The target is a DUF4254 domain-containing protein from Nocardia, and the sequence used here may be a single domain of it. The site is an almost wholly helical surface that mixes charged side chains with nonpolar ones.

Target sequence: MIAIGPTADLPSKYQLLHACRGSVPAGHPLLDGAHRLAVLHARRWSSDRDGVDVVDQARTLLIAELDRWVTGRFPPAHGAASIHTETLGAVIDRLAYYTAAAEAAPNAAELRCLWRKLGELAVAYSDLAAEVRRGVRRLPGCS

The binder is a nanobody, with this starting sequence: DVQLVESGGGLVQPGGSLRLSCAASESTIKGYAMAWYRQGPGEQRELVAVIFTDGYTVYADSVKGRFTISRDNAKNMVYLLMSNLRPEDTAVYYCNRGRTAPWGQGTQVTVSS

Co-folded model of the target and the binder:
Amino acid sequence: MIAIGPTADLPSKYQLLHACRGSVPAGHPLLDGAHRLAVLHARRWSSDRDGVDVVDQARTLLIAELDRWVTGRFPPAHGAASIHTETLGAVIDRLAYYTAAAEAAPNAAELRCLWRKLGELAVAYSDLAAEVRRGVRRLPGCS
Amino acid sequence: DVQLVESGGGLVQPGGSLRLSCAASESTIKGYAMAWYRQGPGEQRELVAVIFTDGYTVYADSVKGRFTISRDNAKNMVYLLMSNLRPEDTAVYYCNRGRTAPWGQGTQVTVSS
């Protein structure tokens, strides 16, 4: 059984970016969450103070749910507490933020800046996802 | 100051259904996102569901597929339809306009055989 699970169990950066834009069919918890986070970020801009608070509470709820799914699917190996300082849910939330911001960008210069940040975050996601998979499949830390 | 009165709670057996109501007064809910929260024994108050002005909804994973939030802006009402209730749904349920409006008394939901 070769390479079962890691790439099939965590979405690719491509799938996440498309999900933030509503371009990937629903069905994976992280992809559904990414889309919902992007919708919430877009709603944040048109909200008053009370609405922003509700949006931020909803985002916090979704981030925690994504992280529970990840931990349930890829539980930390013994000694894995230092594998990542930022959670996958938090990185996905930032991807969703910059995706929504890019769709609202007022000019080409701002759009290019946001796309660059998206590219950097997408790479960061891929690196963190690889560490999460290795923590489940390999002896983390000292081997 | 918006005033919110929750009602519709009660004792129900597992698998049962309840419909909670939130009557708002002194201010309209039109133009605001509205939410239901719950607080179990010894627990912190937690967000259960949100409904935005255009009807978009967000649910806690623990209640997805079982609970439905809705609103009637004309009647100044918010609702929570709860189905397939479980013992862990036992809590005092509150509605609010975020966390910045005064909390109402809440309505107790108890799910027990």
């Amino acid at each position: 059984m070769i390479a079962i699970g890691p790439t099939a169990d965590l979405p690719s950066k491509y799938q996440l970016l498309h999900a933030c834009r509503g371009s990937v069919p629903a069905g994976h918890p992280l992809l559904d969450g990414a889309h919902r986070l992007a919708v919430l970020h877009a709603r944040r801009w048109s909200s008053d103070r009370d609405g922003v608070d509700v949006v931020d509470q909803a985002r916090t709820l979704l981030i925690a749910e994504l992280d529970r799914w990840v931990t349930g699917r890829f539980p930390p190996a013994h000694g894995a507490a230092s594998i990542h300082t930022e959670t996958l849910g938090a990185v996905i939330d930032r991807l969703a933020y910059y995706t929504a911001a890019a769709e609202a960008a007022p000019n080409a210069a701002e759009l290019r800046c946001l796309w660059r940040k998206l590219g950097e975050l997408a790479v960061a996601y891929s690196d963190l996802a690889a560490e999460v998979r290795r923590g489940v499949r390999r002896l983390p830390g000292c081997s | 100051d918006v005033q919110l009165v929750e009602s519709g709670g009660g004792l129900v057996q597992p698998g049962g259904s309840l419909r909670l109501s939130c009557a708002a007064s002194e201010s309209t809910i039109k133009g605001y996102a509205m939410a239901w929260y719950r607080q179990g024994p010894g627990e912190q108050r937690e967000l259960v569901a949100v409904i935005f002005t255009d009807g978009y909804t967000v649910y806690a994973d623990s209640v997805k597929g079982r609970f439905t939030i809705s609103r009637d802006n004309a009647k100044n009402m918010v609702y929570l339809l709860m189905s397939n209730l479980r013992p862990e749904d036992t809590a005092v349920y509150y509605c609010n306009r975020g966390r910045t409006a005064p909390w109402g008394q809440g309505t107790q939901v108890t799910v027990s055989s």

Numbering runs sequentially along each chain, without an antibody scheme. Each variant is built on and compared with the parent, the best design so far. All structures and effects here are a model's predictions, plausible but not verified by measurement.

Binder Y56, in CDR2, rests against target V39 and R43. Is predicted binding tighter or looser after replacing Y with F at position 56?

Tighter. F56 keeps those contacts and adds target R36 and L40, while the backbone of binder T57 gains a hydrogen bond to R36. Without its hydroxyl, the ring probably settles more easily against leucine and the hydrocarbon stems of the arginines. This variant becomes the parent.

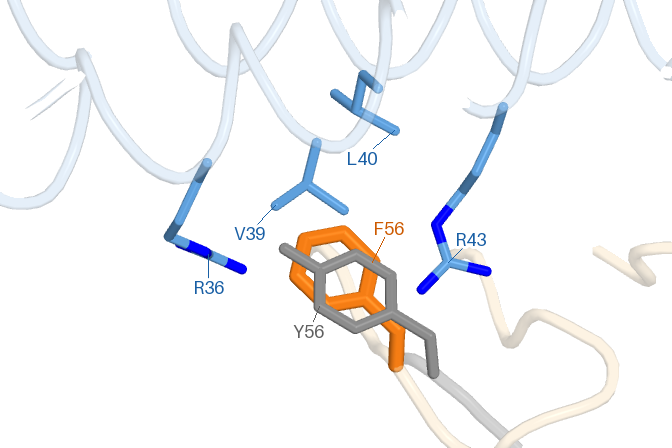
Y to F at position 56 beside target R36, V39, L40 and R43, with the old side chain gray, the new one orange and target residues blue. Only one of the repeated predictions is pictured each time, with dashes for its possible hydrogen bonds; the description keeps to bonds found in a majority of the models.

Binder T100, in CDR3, hydrogen bonds to target D50. Would you keep or drop the variant with T to V at position 100?

Drop it; predicted binding suffers badly. Valine still touches D50 but has no hydroxyl to offer, which probably leaves the carboxylate short of a polar partner.

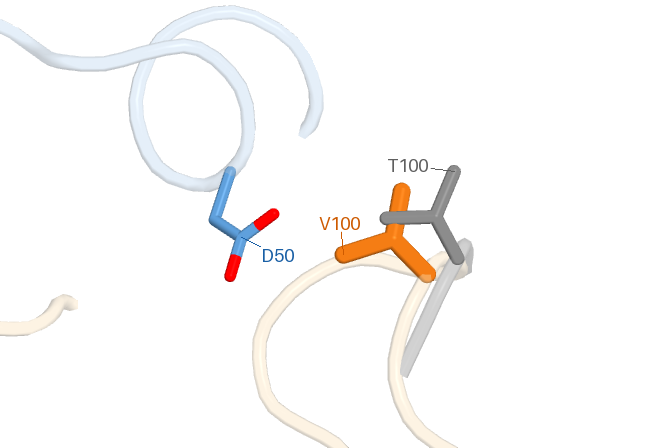
T to V at position 100, with target D50.

Binder F52, in CDR2, lies against target L40, R43, V54 and V55. Does F to Y at position 52 hurt predicted binding?

Yes, severely. The model no longer places the binder with confidence. The added hydroxyl may find neither room nor a partner in this largely nonpolar patch.

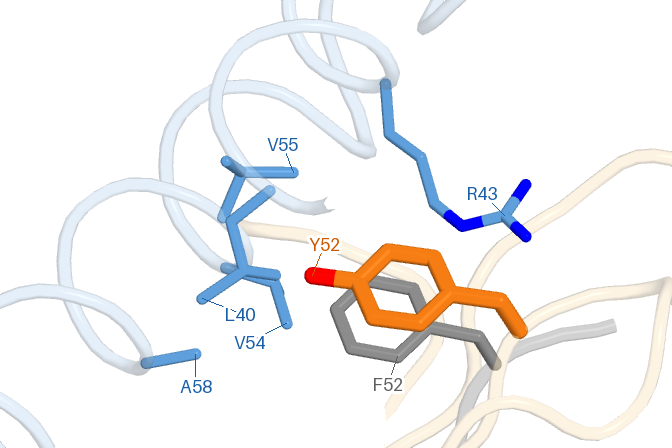
F to Y at position 52, with target L40, R43, V54, V55 and A58.

Binder V50, in CDR2, touches target V54. Does modelled binding get worse or better with V to L at position 50?

Much worse, most likely. No reliable pose emerges. Leucine is also nonpolar but reaches farther, so the fit here may depend on valine's compact shape.

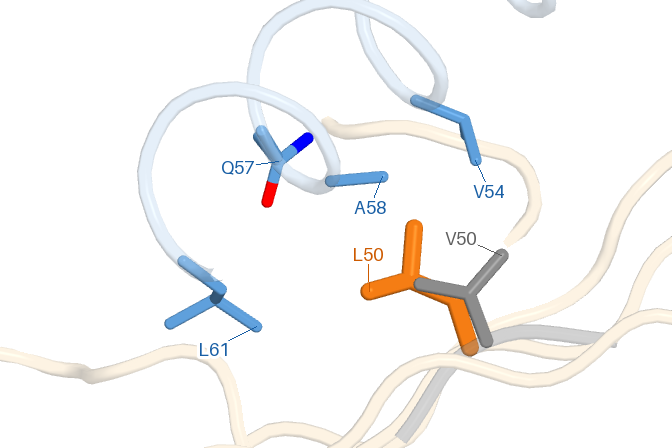
V to L at position 50, with target V54, Q57, A58 and L61.

Binder G98, in CDR3, only grazes target D53 and V54. Is G to P at position 98 predicted to strengthen or weaken binding?

It is predicted to weaken it. Proline packs against target V54, but binder A33 and F52 lose that residue, and binder R99 stops packing against target Q57. The rigid ring may nudge its neighbors out of place.

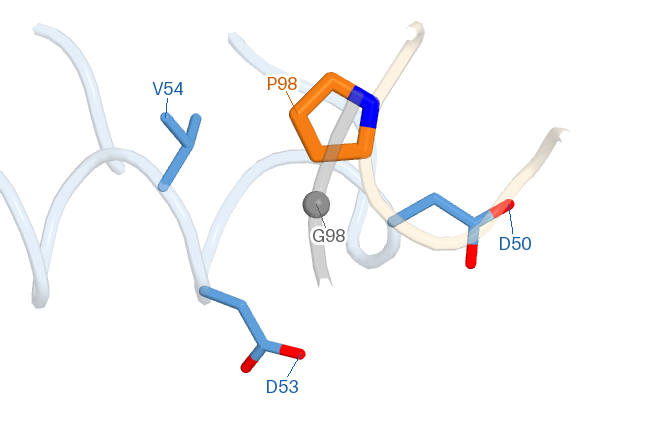
G to P at position 98, with target D50, D53 and V54.

Binder D54, in CDR2, forms a salt bridge with target R43. Should we expect tighter or looser binding after D to Y at position 54?

Far looser, by prediction, and with no dependable pose. An aromatic ring can stack on arginine, but that apparently cannot make up for the missing negative charge.

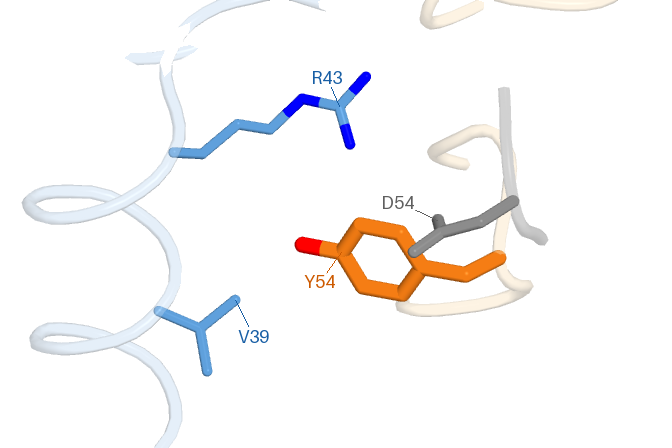
D to Y at position 54, with target V39 and R43.

The parent still has V50 against target V54. Would you keep or drop a variant with V to T at position 50?

Drop it; computed binding falls steeply and the binder's placement becomes uncertain. Threonine has nearly valine's shape but swaps a methyl for a hydroxyl. Taken with the leucine result, this suggests the position needs to be both compact and nonpolar.

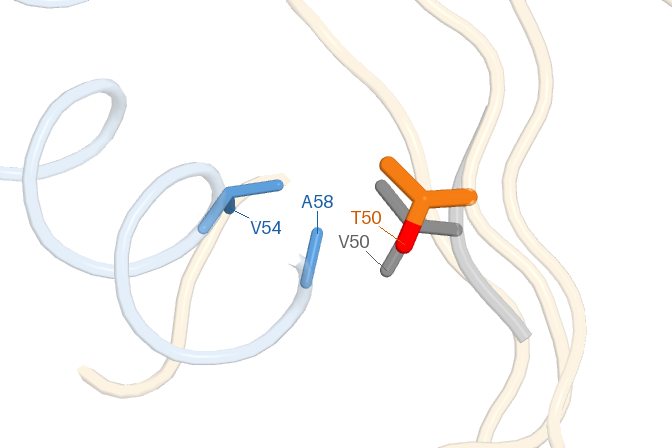
V to T at position 50, with target V54 and A58.

Return to binder D54 and its salt bridge with target R43. Does D to N at position 54 hurt modelled binding?

Yes, a great deal, and the model cannot settle on a pose. Asparagine keeps aspartate's size but, like tyrosine, is neutral, which points to charge as what matters.

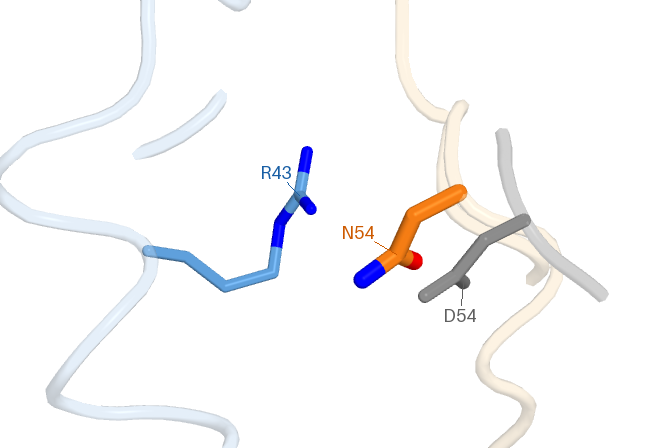
D to N at position 54, with target R43.

Binder V58, in CDR2, sits against target A58, L61 and L62. Does predicted binding get worse or better with V to D at position 58?

Very likely much worse. No trustworthy pose remains. Burying a carboxylate against alanine and leucines would strip away its water and offer nothing in return.

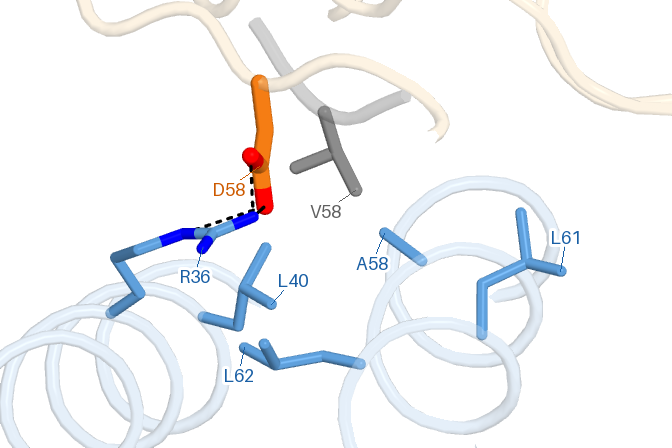
V to D at position 58, with target R36, L40, A58, L61 and L62.

Binder G98 makes only glancing contact with target D53 and V54. Is G to F at position 98 predicted to strengthen or weaken binding?

It is predicted to weaken it greatly, leaving no credible pose. There is probably too little space between the loop and the target helix for a phenyl ring.

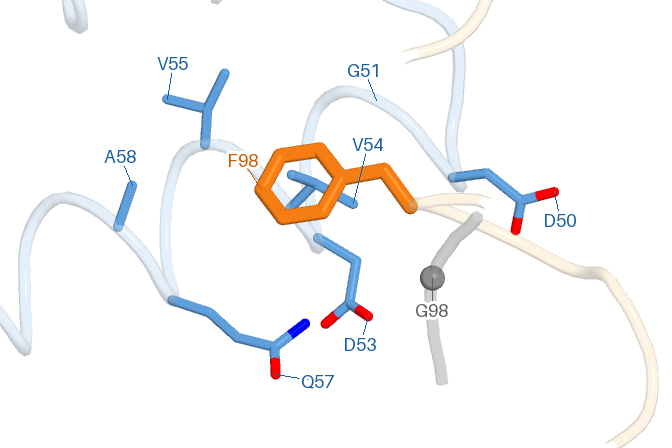
G to F at position 98, laid onto the parent's pose, with target residues including D50, D53, V54 and Q57.

Binder F56 lies across target R36, V39, L40 and R43. Is computed binding tighter or looser after F to W at position 56?

Much looser, and the binder has no convincing placement. Tryptophan is bulkier and carries a polar NH. Since phenylalanine also beats tyrosine, a plain single ring seems to fit best.

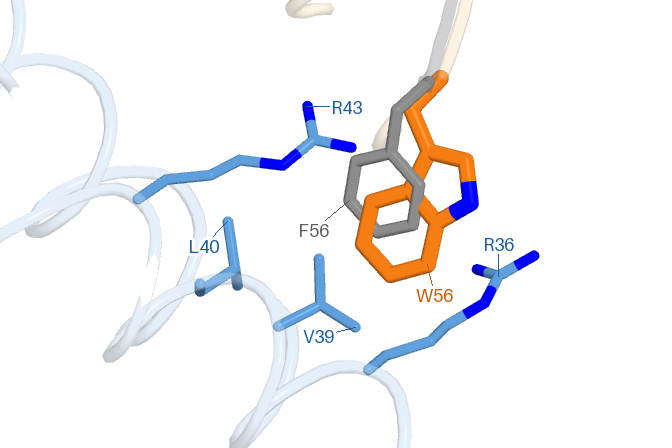
F to W at position 56, with target R36, V39, L40 and R43.

Binder Y59, in CDR2, just brushes target L61. Would you keep or drop the variant with Y to R at position 59?

Drop it; predicted binding suffers. Arginine only skims target L61 and E65. Binder F52 loses target V54 and binder F56 loses target V39, although the like charges of binder D61 and target E65 move apart. The contacts at position 59 itself do not explain the decline.

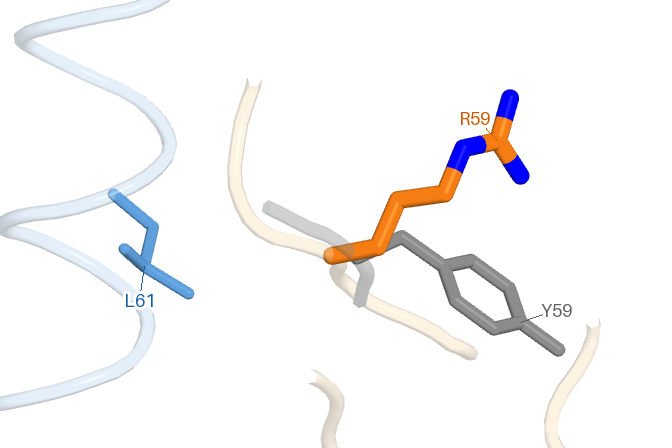
Y to R at position 59, with target L61.

Consider again binder G98, at the edge of contact with target D53 and V54. Does G to N at position 98 hurt predicted binding?

Yes, badly. Asparagine packs against target D50 and V54 and hydrogen bonds to their backbone. However, binder A33 and F52 come away from V54, and framework Y37 stops packing on target Q57. The side chain seems large enough to wedge the surfaces apart, costing more than its new bonds repay.

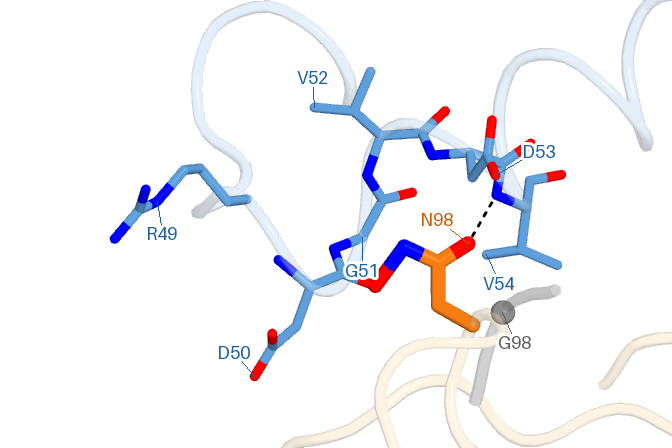
G to N at position 98, with target residues including D50, D53 and V54.

Binder R99, in CDR3, holds target D53 by a salt bridge and a backbone hydrogen bond, and leans on target Q57. Does modelled binding get worse or better with R to L at position 99?

Far worse, most likely. Leucine merely touches D53, and the pose shifts. Binder A33 and F52 lose target V54, and binder Y37 loses its packing on Q57. The charge pair probably anchors the surrounding interface.

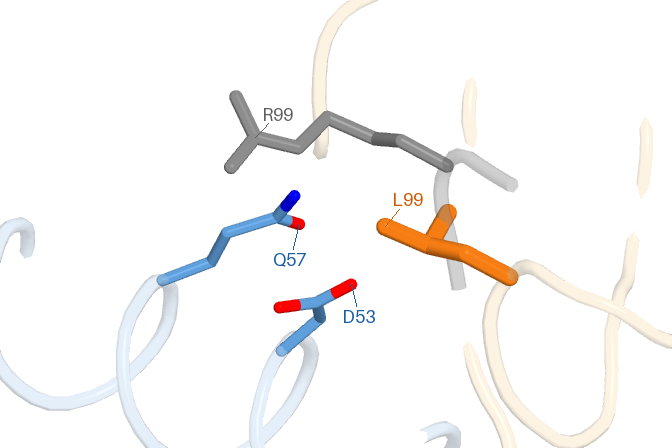
R to L at position 99, with target D53 and Q57.

Binder T57, in CDR2, makes a backbone hydrogen bond with target R36. Is T to G at position 57 predicted to strengthen or weaken binding?

It is predicted to weaken it. Glycine makes no lasting target contact, and the packing of binder A33 and F52 on target V54 and of binder Y37 on target Q57 also goes. Glycine could form the same backbone bond, so its flexibility may be what unsettles this stretch.

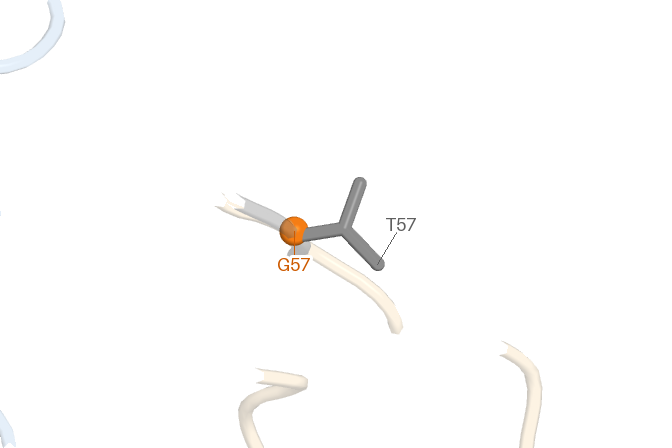
T to G at position 57, with no target residue close enough to draw.

The parent's G98 still barely reaches target D53 and V54. Is predicted binding tighter or looser after G to S at position 98?

Tighter. Serine hydrogen bonds to target D50 and packs against D50 and D53. Binder R97 gains packing on D50 and binder R99 on D53, while binder T100 gives up its bond to D50. Serine seems small enough to take over that polar role without the disruption seen with proline, phenylalanine or asparagine. The replacement is kept.

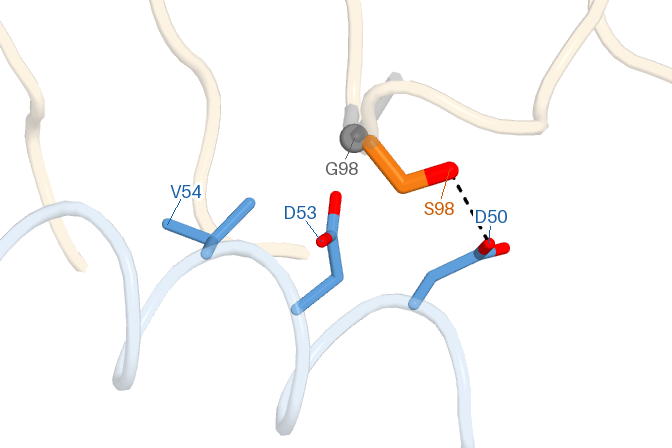
G to S at position 98, with target D50, D53 and V54.

The best design therefore carries Y to F at position 56 and G to S at position 98. It is predicted to bind far better than the starting nanobody, though its modelled interface is only moderately certain.

Final sequence: DVQLVESGGGLVQPGGSLRLSCAASESTIKGYAMAWYRQGPGEQRELVAVIFTDGFTVYADSVKGRFTISRDNAKNMVYLLMSNLRPEDTAVYYCNRSRTAPWGQGTQVTVSS

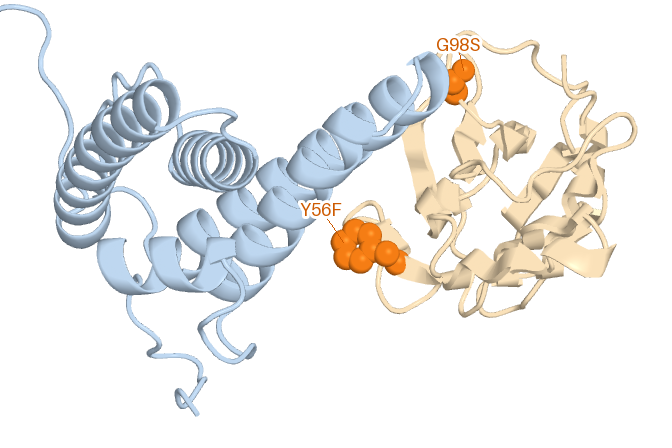
The final complex, with the target pale blue, the binder pale orange and the side chains that differ from the start as orange spheres.

The predictions favor a binder with closely fitted nonpolar side chains and well-placed charges around them. They favor phenylalanine at binder positions 52 and 56, over the target surface around L40 and R43, and valine at 50 and 58, against target V54 and the A58, L61 and L62 patch respectively. Target R43 appears to want an acid at binder 54, and target D53 an arginine at binder 99. Target D50 is best served by a small hydroxyl-bearing residue at binder 98, alongside a salt bridge from binder R97.

Binder T57, Y59 and T100 are best left in place on this evidence. Framework Y37 and L47 meet target Q57, and binder D61 and K64 pair with target R68 and E65, but none of these is tested by a replacement. The predictions argue against adding bulk or polarity to the nonpolar contacts, neutralizing binder 54 or 99, loosening 57 with glycine, or filling 98 with a rigid or larger side chain.